# Side-chain substitutions in a minibinder against CheW

A partner for this site on CheW, a chemotaxis protein from Opitutae, had to cover a broad surface of hydrophobic side chains interspersed with charges and exposed backbone. Burying such a surface displaces water, so every polar group covered along the way needs a new partner. All structures and binding outcomes described here came from computation, and none from experiment.

Target sequence: MSSQISQSGDTDSSPSIAGKFLTFLLGSESYGIEVPSIREIIRMQQITPVPKMPEHVRGVINLRGKVIPVIDLRIKLDLPSAEATDKTCVIVLDIKSESNESALLGIVVDAVEEVLNIESDQIEPSPTHLWRKLR

Starting minibinder, 92 residues: MKKKIIDFKKAREKFLKENKEEVELLKNFDEDGDELAFGYSDENGSLEIYKNGDILHIDADGNEYFLDSKDKEDKEQIEEFFIIFAFLASLQ

Modelled complex:
């Protein structure tokens, strides 16, 4: 706990770095997800559908003995969706915050772009229509 | 040049806080329920879910993956599976 006087000016004159993000395409639009949330990126594969779920829930895949739900955000974001190409992949995320347990979710993306360092003032808030209350 | 960031961890945390009772109910299985609660099958694979929480997934290549609700490690995975699906449904 040593050094605390580091109130080095509160840094109010410059934006702080929000972290490392992987950017990817949904349709023609670029989105980012924090790198620490990413467990791996795999090729698009056949997805076993789960009926009676909302359309954005594409189904499940299996990754080395784990059955992982897969979602297509293009539907939730009202973006054009297209058939898979050789660039289509699934980003596998761990969406659990802090316990030592994992909660895995796959998202289908049209292409992966790059890893960027993104500063806090470069972030657009998550689209509000993505979140709706549970019925 | 702003970047559109998606934060599933934050969204999941909010969902869990707002739906604590419902989430706890998702962990309640009929321990003696060895009958099928839900099943689907096509050329992309099959998924069977039993009333006791057991899950059988057969992928498009015919590989079988079974989660046994009586196994402690599998049961944790089963619970997270249902919690994630409830969370995803909340994203309507």
């Amino acid at each position: 706990m040593s050094s605390q006087i580091s109130q080095s000016g509160d840094t109010d004159s410059s934006p702080s770095i929000a972290g490392k993000f992987l950017t990817f395409l949904l349709g023609s639009e670029s989105y980012g997800i924090e790198v620490p949330s990413i467990r791996e990126i795999i090729r698009m594969q056949q997805i076993t559908p789960v009926p009676k779920m909302p359309e954005h829930v594409r189904g499940v895949i299996n990754l080395r003995g784990k059955v992982i739900p897969v979602i297509d955000l293009r539907i939730k974001l009202d973006l054009p969706s297209a058939e898979a190409t050789d660039k289509t992949c699934v980003i596998v995320l761990d969406i659990k915050s802090e316990s030592n347990e994992s909660a895995l979710l796959g998202i289908v993306v049209d292409a992966v772009e790059e890893v960027l360092n993104i500063e806090s003032d470069q972030i657009e808030p998550s689209p509000t229509h993505l979140w709706r209350k549970l019925r | 040049m702003k970047k559109k960031i998606i934060d599933f961890k934050k969204a999941r945390e909010k969902f869990l806080k707002e739906n604590k009772e419902e989430v706890e109910l998702l962990k309640n299985f009929d321990e003696d329920g060895d009958e099928l609660a839900f099943g689907y099958s096509d050329e992309n694979g099959s998924l069977e879910i039993y009333k006791n929480g057991d899950i059988l997934h057969i992928d498009a290549d015919g590989n079988e993956y079974f989660l046994d609700s009586k196994d402690k490690e599998d049961k944790e995975q089963i619970e997270e599976f249902f919690i994630i699906f409830a969370f995803l449904a909340s994203l309507q």

The binder's first strand paired with the target's backbone at Gly32, its first and third helices covered hydrophobic patches, and its sheet faced the target's stretch from Gln46 to Val67. Each candidate carried substitutions in the binder and was compared with the baseline, the best design up to that point.

## p.Ala11Lys and p.Arg12Glu

This pair was computed to be unfavorable. Binder Lys11 reached target Leu130, where alanine had made no lasting contact. Arg12 had rested against target Ile95, close to the similarly charged Lys96, whereas Glu12 only grazed that segment. Reversing the charge produced no salt bridge, and the lost nonpolar contact may have mattered more than the repulsion removed.

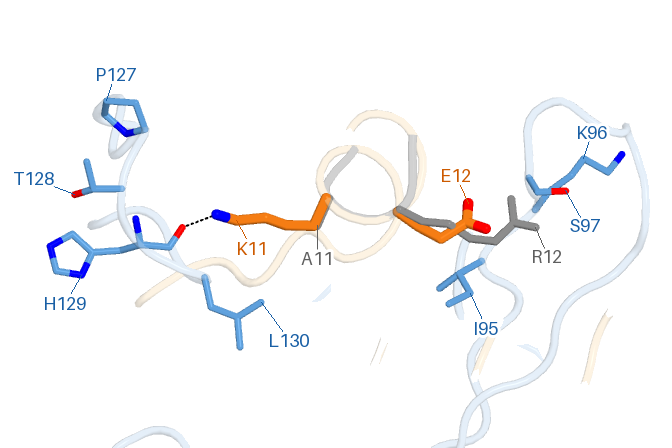
Substitutions p.Arg12Glu and p.Ala11Lys near target Ile95, Lys96 and Leu130, with old side chains gray, new ones orange and target residues blue. Here and below, any dashes link polar atoms that lie close in one sampled model; the text follows the consensus of the predictions, so the two can differ.

## p.Phe8Met, p.Tyr40Trp, p.Tyr65His and p.Glu76Lys

These substitutions gave a poorer predicted binder. Binder Phe8 had nestled among target Ile33, Leu73, Leu93, Ile95, Leu105 and Ile107, but Met8 retained only Leu93. Trp40 kept tyrosine's contacts, His65 added a hydrogen bond to target Asn62, and Lys76 formed a salt bridge with target Glu101. The polar gains probably could not repay an underfilled hydrophobic pocket.

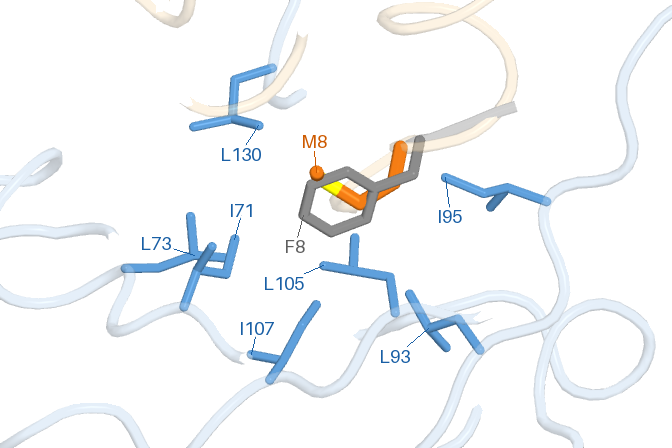
Substitution p.Phe8Met among target Leu73, Leu93, Ile95, Leu105 and Ile107.

## p.Lys3Arg, p.Glu13Asp, p.Leu67Tyr and p.Ile84Thr

This combination was computed to be favorable and became the baseline. Binder Leu67 had scarcely reached the target, while Tyr67 lay against target Gly65 and Val67 and hydrogen-bonded to their backbone and to Asn62. Arg3 exchanged contact with target Leu116 for a hydrogen bond to Ser30.

Binder Asp13 lost a hydrogen bond to target Ser97 and sat near the negative Glu98, and Thr84 kept target Pro69 but lost Ala103. Tyrosine, offering both a ring and a hydroxyl, was a plausible source of the gain, although no substitution was isolated.

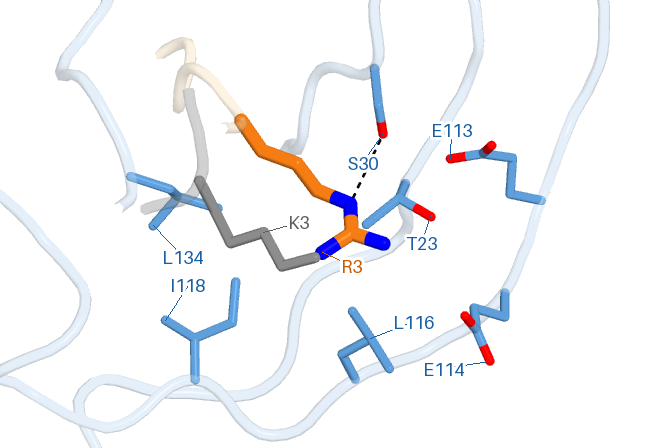
Substitution p.Lys3Arg near target Thr23, Ser30 and Leu116.

## p.Phe38Met and p.Tyr67Phe

The candidate carrying these was a poorer predicted binder. Without its hydroxyl, binder residue 67 lost its hydrogen bonds and touched only target Val67. Met38 kept target Pro51 but gave up Val50, which the phenylalanine ring had also covered. Either loss could have explained the result.

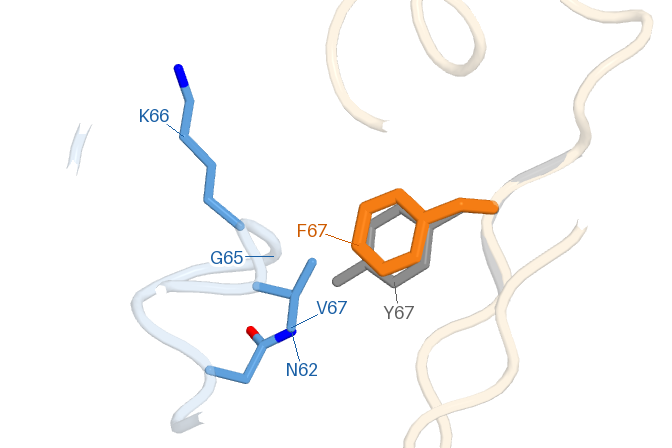
Substitution p.Tyr67Phe beside target Asn62, Gly65 and Val67.

## p.Phe38Met, p.Gln77Ser, p.Phe81Lys and p.Leu88Phe

Together, these were computed to be unfavorable. Binder Met38 again lost target Val50, and the short Ser77 no longer reached target Lys66 or the Val67 backbone. Lys81 hydrogen-bonded to that backbone but left target Val60 and brought a charge to a nonpolar patch. Phe88 extended leucine's contacts to target Val57, Pro69 and Val70, apparently too little to compensate.

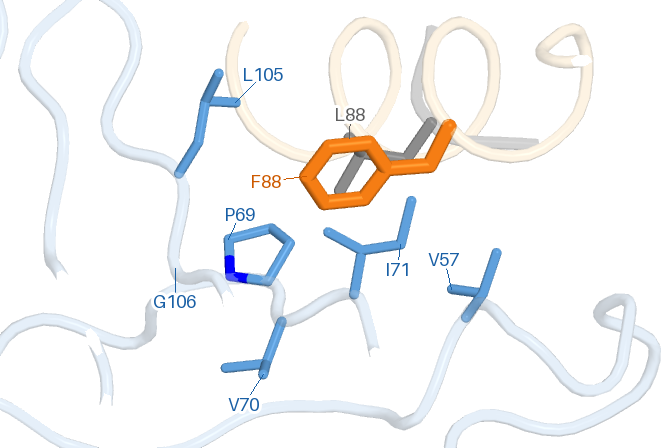
Substitution p.Leu88Phe near target Val57, Pro69, Val70, Ile71 and Leu105.

## p.Arg3Pro, p.Asp7Gln, p.Leu16Asp and p.Glu80Phe

Predicted binding was far poorer with this set. Binder Pro3 touched target Thr23, Ser30 and Tyr31 but lost arginine's hydrogen bond. Phe80 traded contact with target Ala103 and a hydrogen bond to the Leu104 backbone for a position against the charged Glu101. Gln7 and Asp16 had only marginal contacts. The lost hydrogen bonds, and binder Phe8 slipping from target Leu73, may all have contributed.

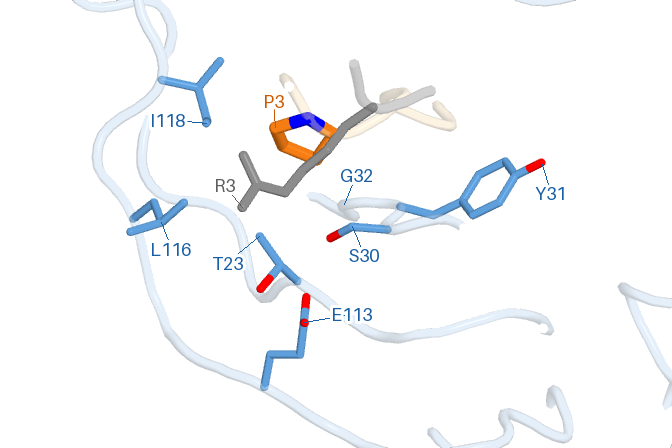
Substitution p.Arg3Pro near target Thr23, Ser30 and Tyr31.

## p.Asp42Glu and p.Phe87Asn

This pair was computed to be strongly unfavorable. Binder Glu42 loosened the contact that aspartate had made with target Pro49, and Asn87 lost phenylalanine's faint touch on target Leu105. Binder His57 also lost its hydrogen bond to target Asn62. These modest changes did not explain so large a decline; Phe87 might have supported the binder's own fold.

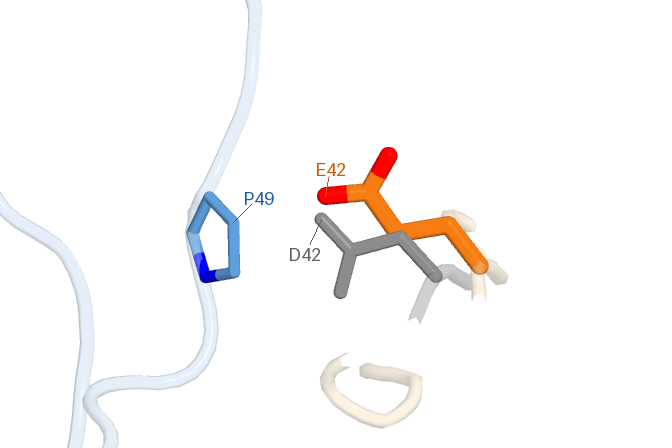
Substitution p.Asp42Glu beside target Pro49.

## p.Arg12Phe and p.Phe81Glu

The result was a poorer predicted binder. Binder Phe12 kept arginine's contacts with target Ile95 and Ala103 and spread onto Ser97, Glu101 and Ser102. Glu81, however, hydrogen-bonded to the target's Val67 backbone while abandoning Val60 and Pro69. A carboxylate is costly to strip of water on a nonpolar surface, which made position 81 the likelier liability.

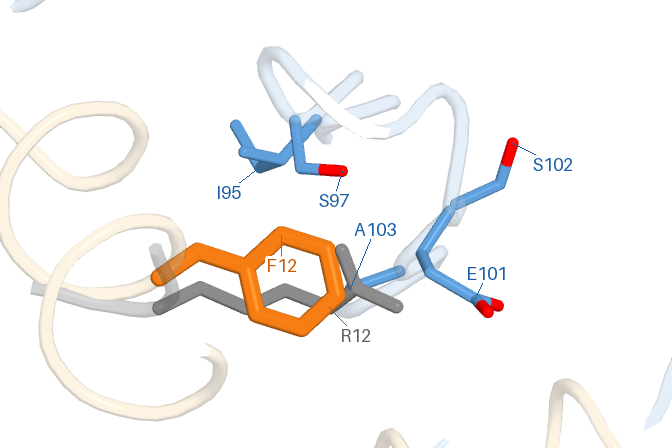
Substitution p.Arg12Phe near target Ile95, Ser97, Glu101, Ser102 and Ala103.

## p.Lys4Arg, p.Arg12Ala, p.Phe81Trp and p.Leu88Lys

This candidate was a much poorer predicted binder. It could not be placed reliably on the target, so its contacts were unknown. In the baseline, binder Lys4 formed a salt bridge with target Glu29, Arg12 covered Ile95, Phe81 covered Val60, and Leu88 sat against Ile71 and Leu105. Charge at position 88 and extra bulk at 81 were reasonable suspects, though neither was established.

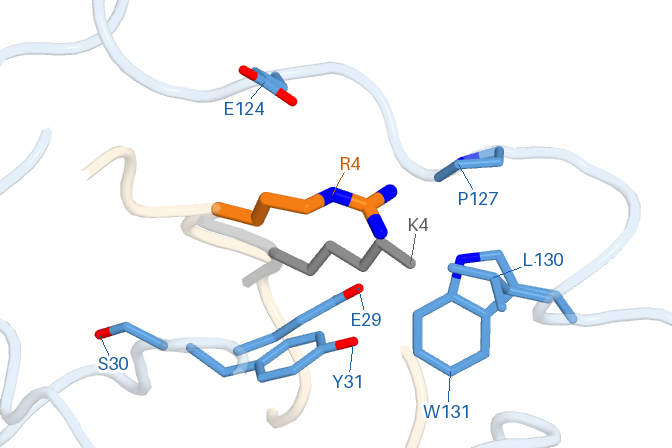
Substitution p.Lys4Arg with target Glu29, Ser30 and Tyr31.

## p.Arg3His, p.Tyr67Arg, p.Phe85His and p.Leu91Pro

The combined effect was computed to be unfavorable. Binder Phe85 had covered target Val50, Met53, Val57, Val60 and Pro69, and the smaller, more polar His85 missed the valines. Arg67 retained only a hydrogen bond to the target's Gly65 backbone. His3 moved from target Ser30 toward Gln122 and Glu124, and Pro91 lost a backbone hydrogen bond to target Lys76. Thinner coverage at 67 and 85 probably contributed.

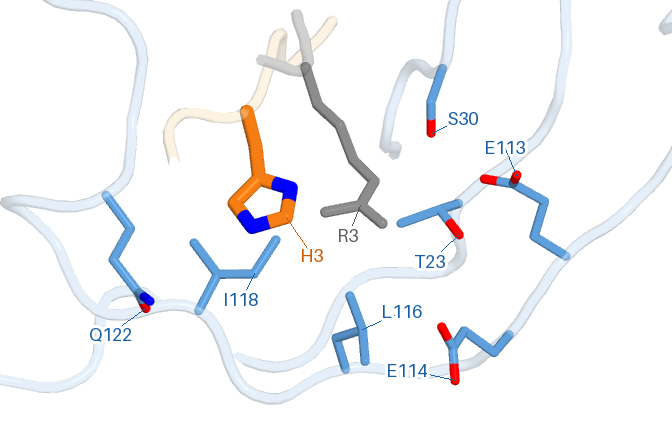
Substitution p.Arg3His near target Ser30, Ile118 and Gln122.

## p.Leu16Met and p.Phe81Tyr

These two made a poorer predicted binder. Binder Met16 lost only a glancing contact with target Ser97. Tyr81 stayed on target Val60 and Val67 but lost Pro69, and its hydroxyl found no hydrogen-bond partner on the target. Even a small polar addition therefore seemed ill suited to this patch.

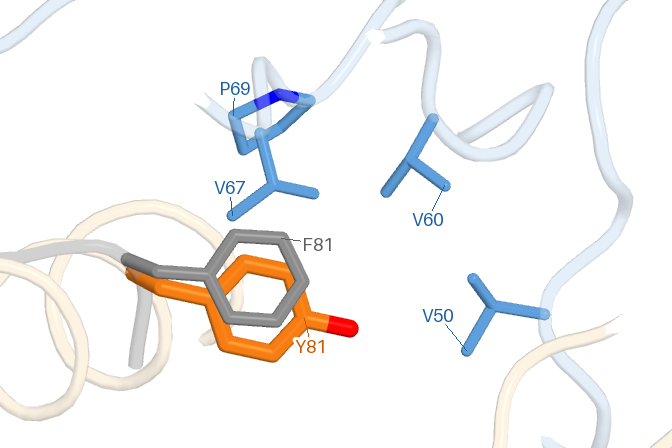
Substitution p.Phe81Tyr near target Val60, Val67 and Pro69.

## p.Ile5Gln and p.Ala89Asp

The calculation rated this pair unfavorable. Binder Gln5 still touched target Phe21 but lost Gly32, and its backbone pairing shifted from target Arg132 to Glu124 and Ser126. Asp89 remained against target Pro54, as alanine had. Both placed polar groups beside nonpolar rings, a possible cost that the rearranged hydrogen bonds did not appear to offset.

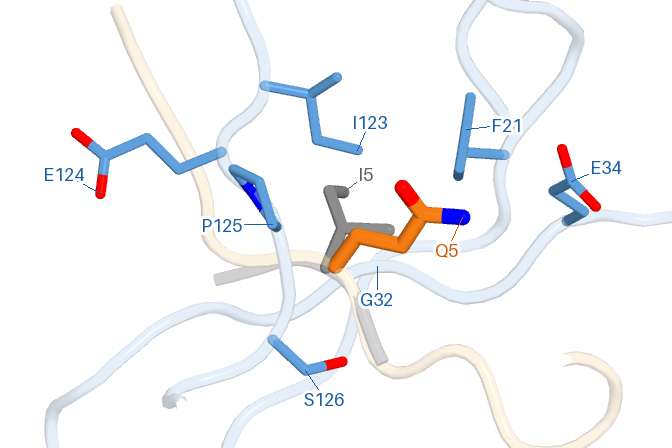
Substitution p.Ile5Gln near target Phe21, Gly32, Glu124 and Ser126.

## p.Asp7Ser and p.Ala11Gly

These substitutions were computed to be roughly neutral, and the baseline stayed. Binder Ser7 removed a negative charge beside target Glu34 but made little contact itself. Residue 11 remained peripheral, brushing target Trp131 instead of Leu130. Relieving that repulsion brought no evident benefit in this pairing.

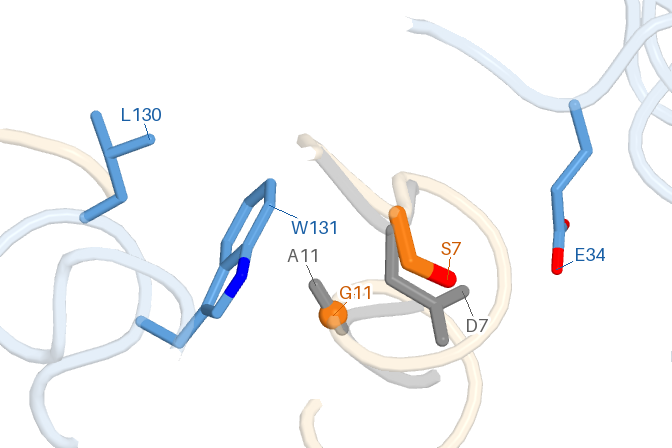
Substitutions p.Asp7Ser and p.Ala11Gly near target Glu34, Leu130 and Trp131.

## p.Asp59Asn and p.Ala60Phe

A much poorer predicted binder resulted. Binder Ala60 had touched target Gln46, whereas Phe60 lay against Thr48, Val60 and Val67. Asn59 lost a slight contact with target Thr48, and binder Asn44 and His57 both lost their hydrogen bonds to that threonine. The large ring appeared to gain its contacts by displacing an existing polar network.

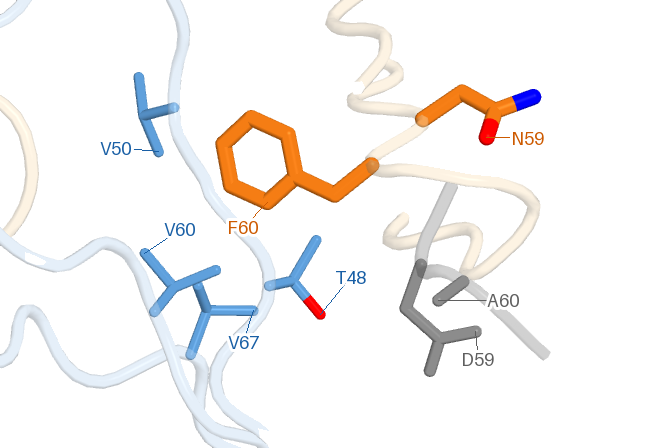
Substitutions p.Ala60Phe and p.Asp59Asn near target Thr48, Val60 and Val67, with the old binder superimposed on the new pose.

## p.Leu47Phe, p.Ala60Gly, p.Glu80Met and p.Phe85Asp

This set was computed to be highly unfavorable. No dependable binding arrangement emerged, leaving only the old contacts as a guide. Binder Leu47 had touched target Val60, Ala60 had touched Gln46, and Glu80 had hydrogen-bonded to the Leu104 backbone. Replacing Phe85, which lay in a hydrophobic cluster, with a short charged residue was perhaps the most disruptive change.

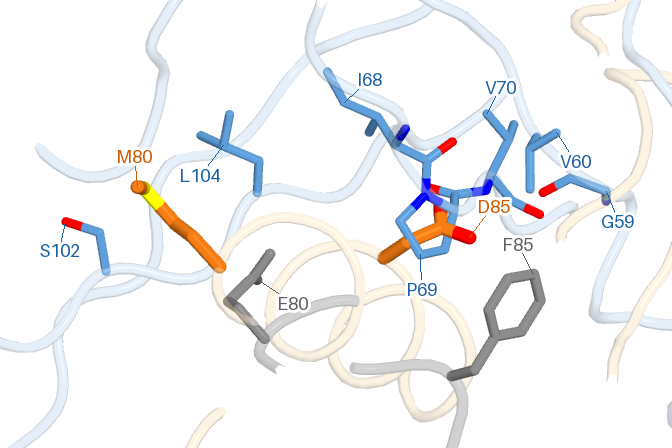
Substitutions p.Phe85Asp and p.Glu80Met near target Val60, Pro69 and Leu104, with the variant superimposed on the earlier design's pose.

## p.Lys4Tyr, p.Asp7Glu, p.Lys9Gln and p.Ser46Asp

Predicted binding was essentially unchanged, so the baseline was kept. Binder Tyr4 lost the salt bridge with target Glu29 but preserved strand pairing and reached Trp131, Arg132 and Lys133. Glu7 formed a salt bridge with target Arg132, Gln9 added a hydrogen bond to the Lys96 backbone, and residue 46 stayed marginal. The gains and losses seemed to cancel.

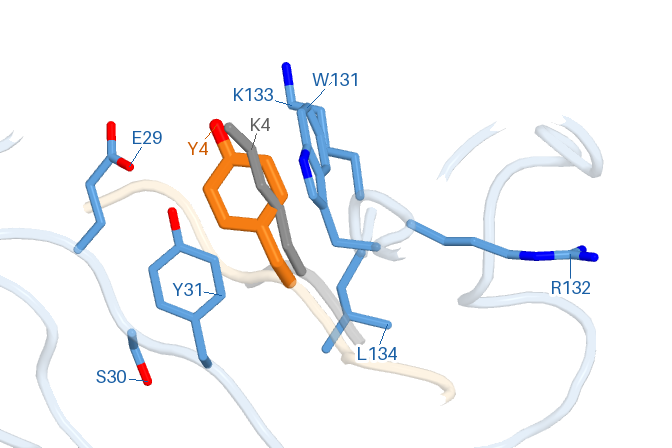
Substitution p.Lys4Tyr near target Glu29, Tyr31, Trp131 and Arg132.

## p.Lys4Ala, p.Tyr67Phe, p.Glu80Ile and p.Phe85Glu

This candidate was a far poorer predicted binder. It sat differently on the target: binder Ala4 kept strand pairing without the salt bridge, Phe67 moved to target Lys52 and Met53, and Ile80 occupied part of Phe85's former site. Glu85 left that cluster and hydrogen-bonded to target His56. The shift suggested that the hydrophobic site could not accommodate a carboxylate, although the other substitutions may have shared responsibility.

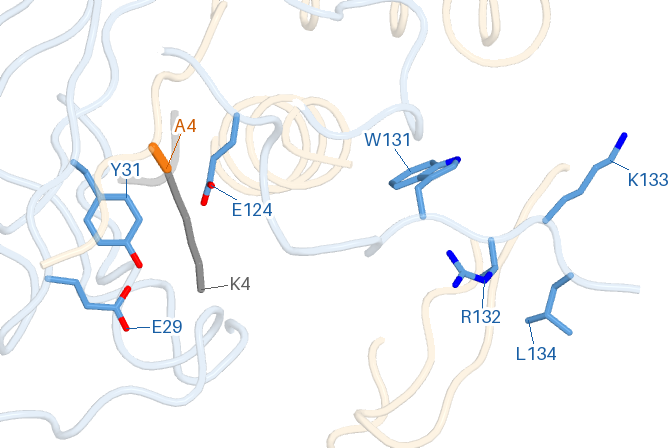
Substitution p.Lys4Ala near target Glu29, Tyr31 and Trp131.

## p.Asp7Leu and p.Arg12Phe

This pair gave a better predicted binder and was carried forward. Binder Leu7 removed the charge beside target Glu34 and, unlike serine, settled against both that residue and Phe21. Phe12 again extended from target Ile95 and Ala103 across Ser97, Glu101 and Ser102, this time with binder Phe81 intact. Binder Arg3 also gained a salt bridge with target Glu114. Broader nonpolar coverage was the likely benefit, but its division between the two substitutions remained unknown.

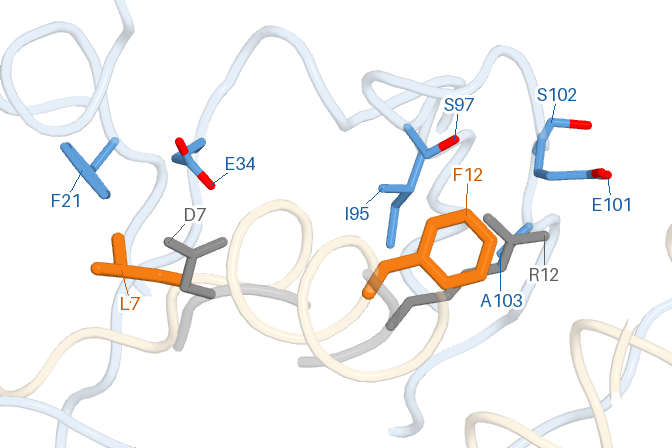
Substitutions p.Arg12Phe and p.Asp7Leu near target Phe21, Glu34, Ile95 and Ala103.

## p.Gly33Ala and p.Glu80Gln

The computed effect was about neutral, and neither substitution was retained. Binder residue 33 made no persistent target contact in either form. Gln80 preserved the hydrogen bond to target Ser102 and the contact with Leu104 while removing a charge near Asp94. Hydrogen bonding thus seemed more relevant here than charge.

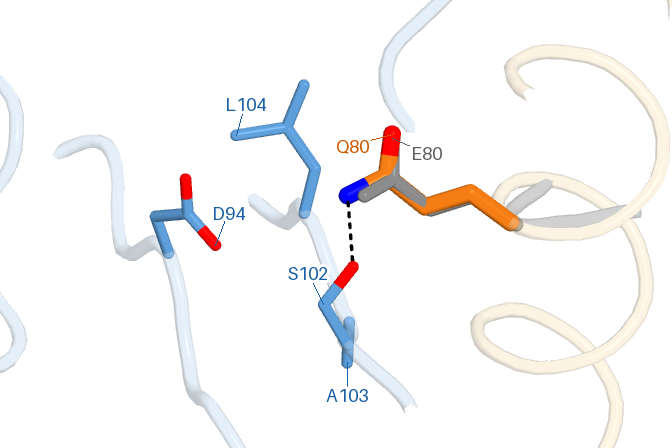
Substitution p.Glu80Gln near target Asp94, Ser102 and Leu104.

## The resulting design

The best design carried p.Lys3Arg, p.Asp7Leu, p.Arg12Phe, p.Glu13Asp, p.Leu67Tyr and p.Ile84Thr. It was a better predicted binder than the starting sequence, and its interface was modelled with confidence.

Final sequence: MKRKIILFKKAFDKFLKENKEEVELLKNFDEDGDELAFGYSDENGSLEIYKNGDILHIDADGNEYFYDSKDKEDKEQIEEFFITFAFLASLQ

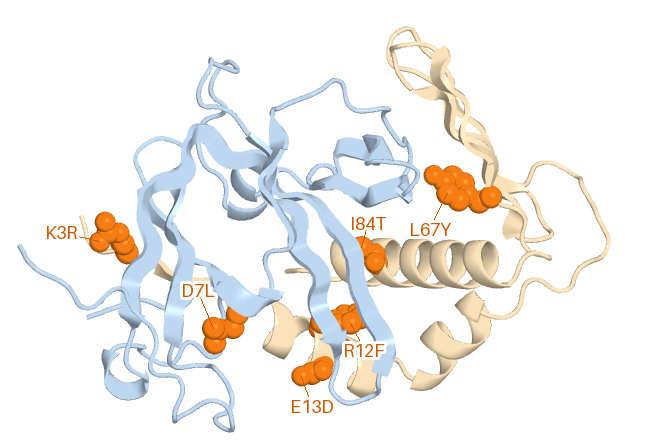
The whole final complex, with the target pale blue, the binder pale orange and side chains that differ from the start as orange spheres.

## What this target asked of a binder

Because substitutions always came in groups, these preferences were inferences. The predictions favored large nonpolar side chains on the target's hydrophobic patches: binder Phe8 in the pocket around target Leu93, Phe81 and Phe85 over target Val60 and Pro69, Phe38 on target Val50 and Pro51, and Leu88 against target Ile71 and Leu105. Binder Leu7 and Phe12 together extended that coverage near target Phe21 and Ile95.

Polar groups were favored where they had partners. Binder Tyr67 bonded to target Asn62 and nearby backbone, Asn44 and His57 held target Thr48, Arg3 reached target Ser30, Glu113 and Glu114, and residues 4 to 6 paired with the target's backbone. Position 80 accepted glutamate or glutamine, while hydrophobic replacements there appeared only in much poorer predicted binders.

The predictions argued against charged or polar groups at binder positions 81 and 85, a slimmer side chain at 8, removal of the hydroxyl at 67, and bulk at 60. They also gave reason for caution with Asp42 and Phe87, whose joint replacement was computed to be very costly despite their sparse contacts.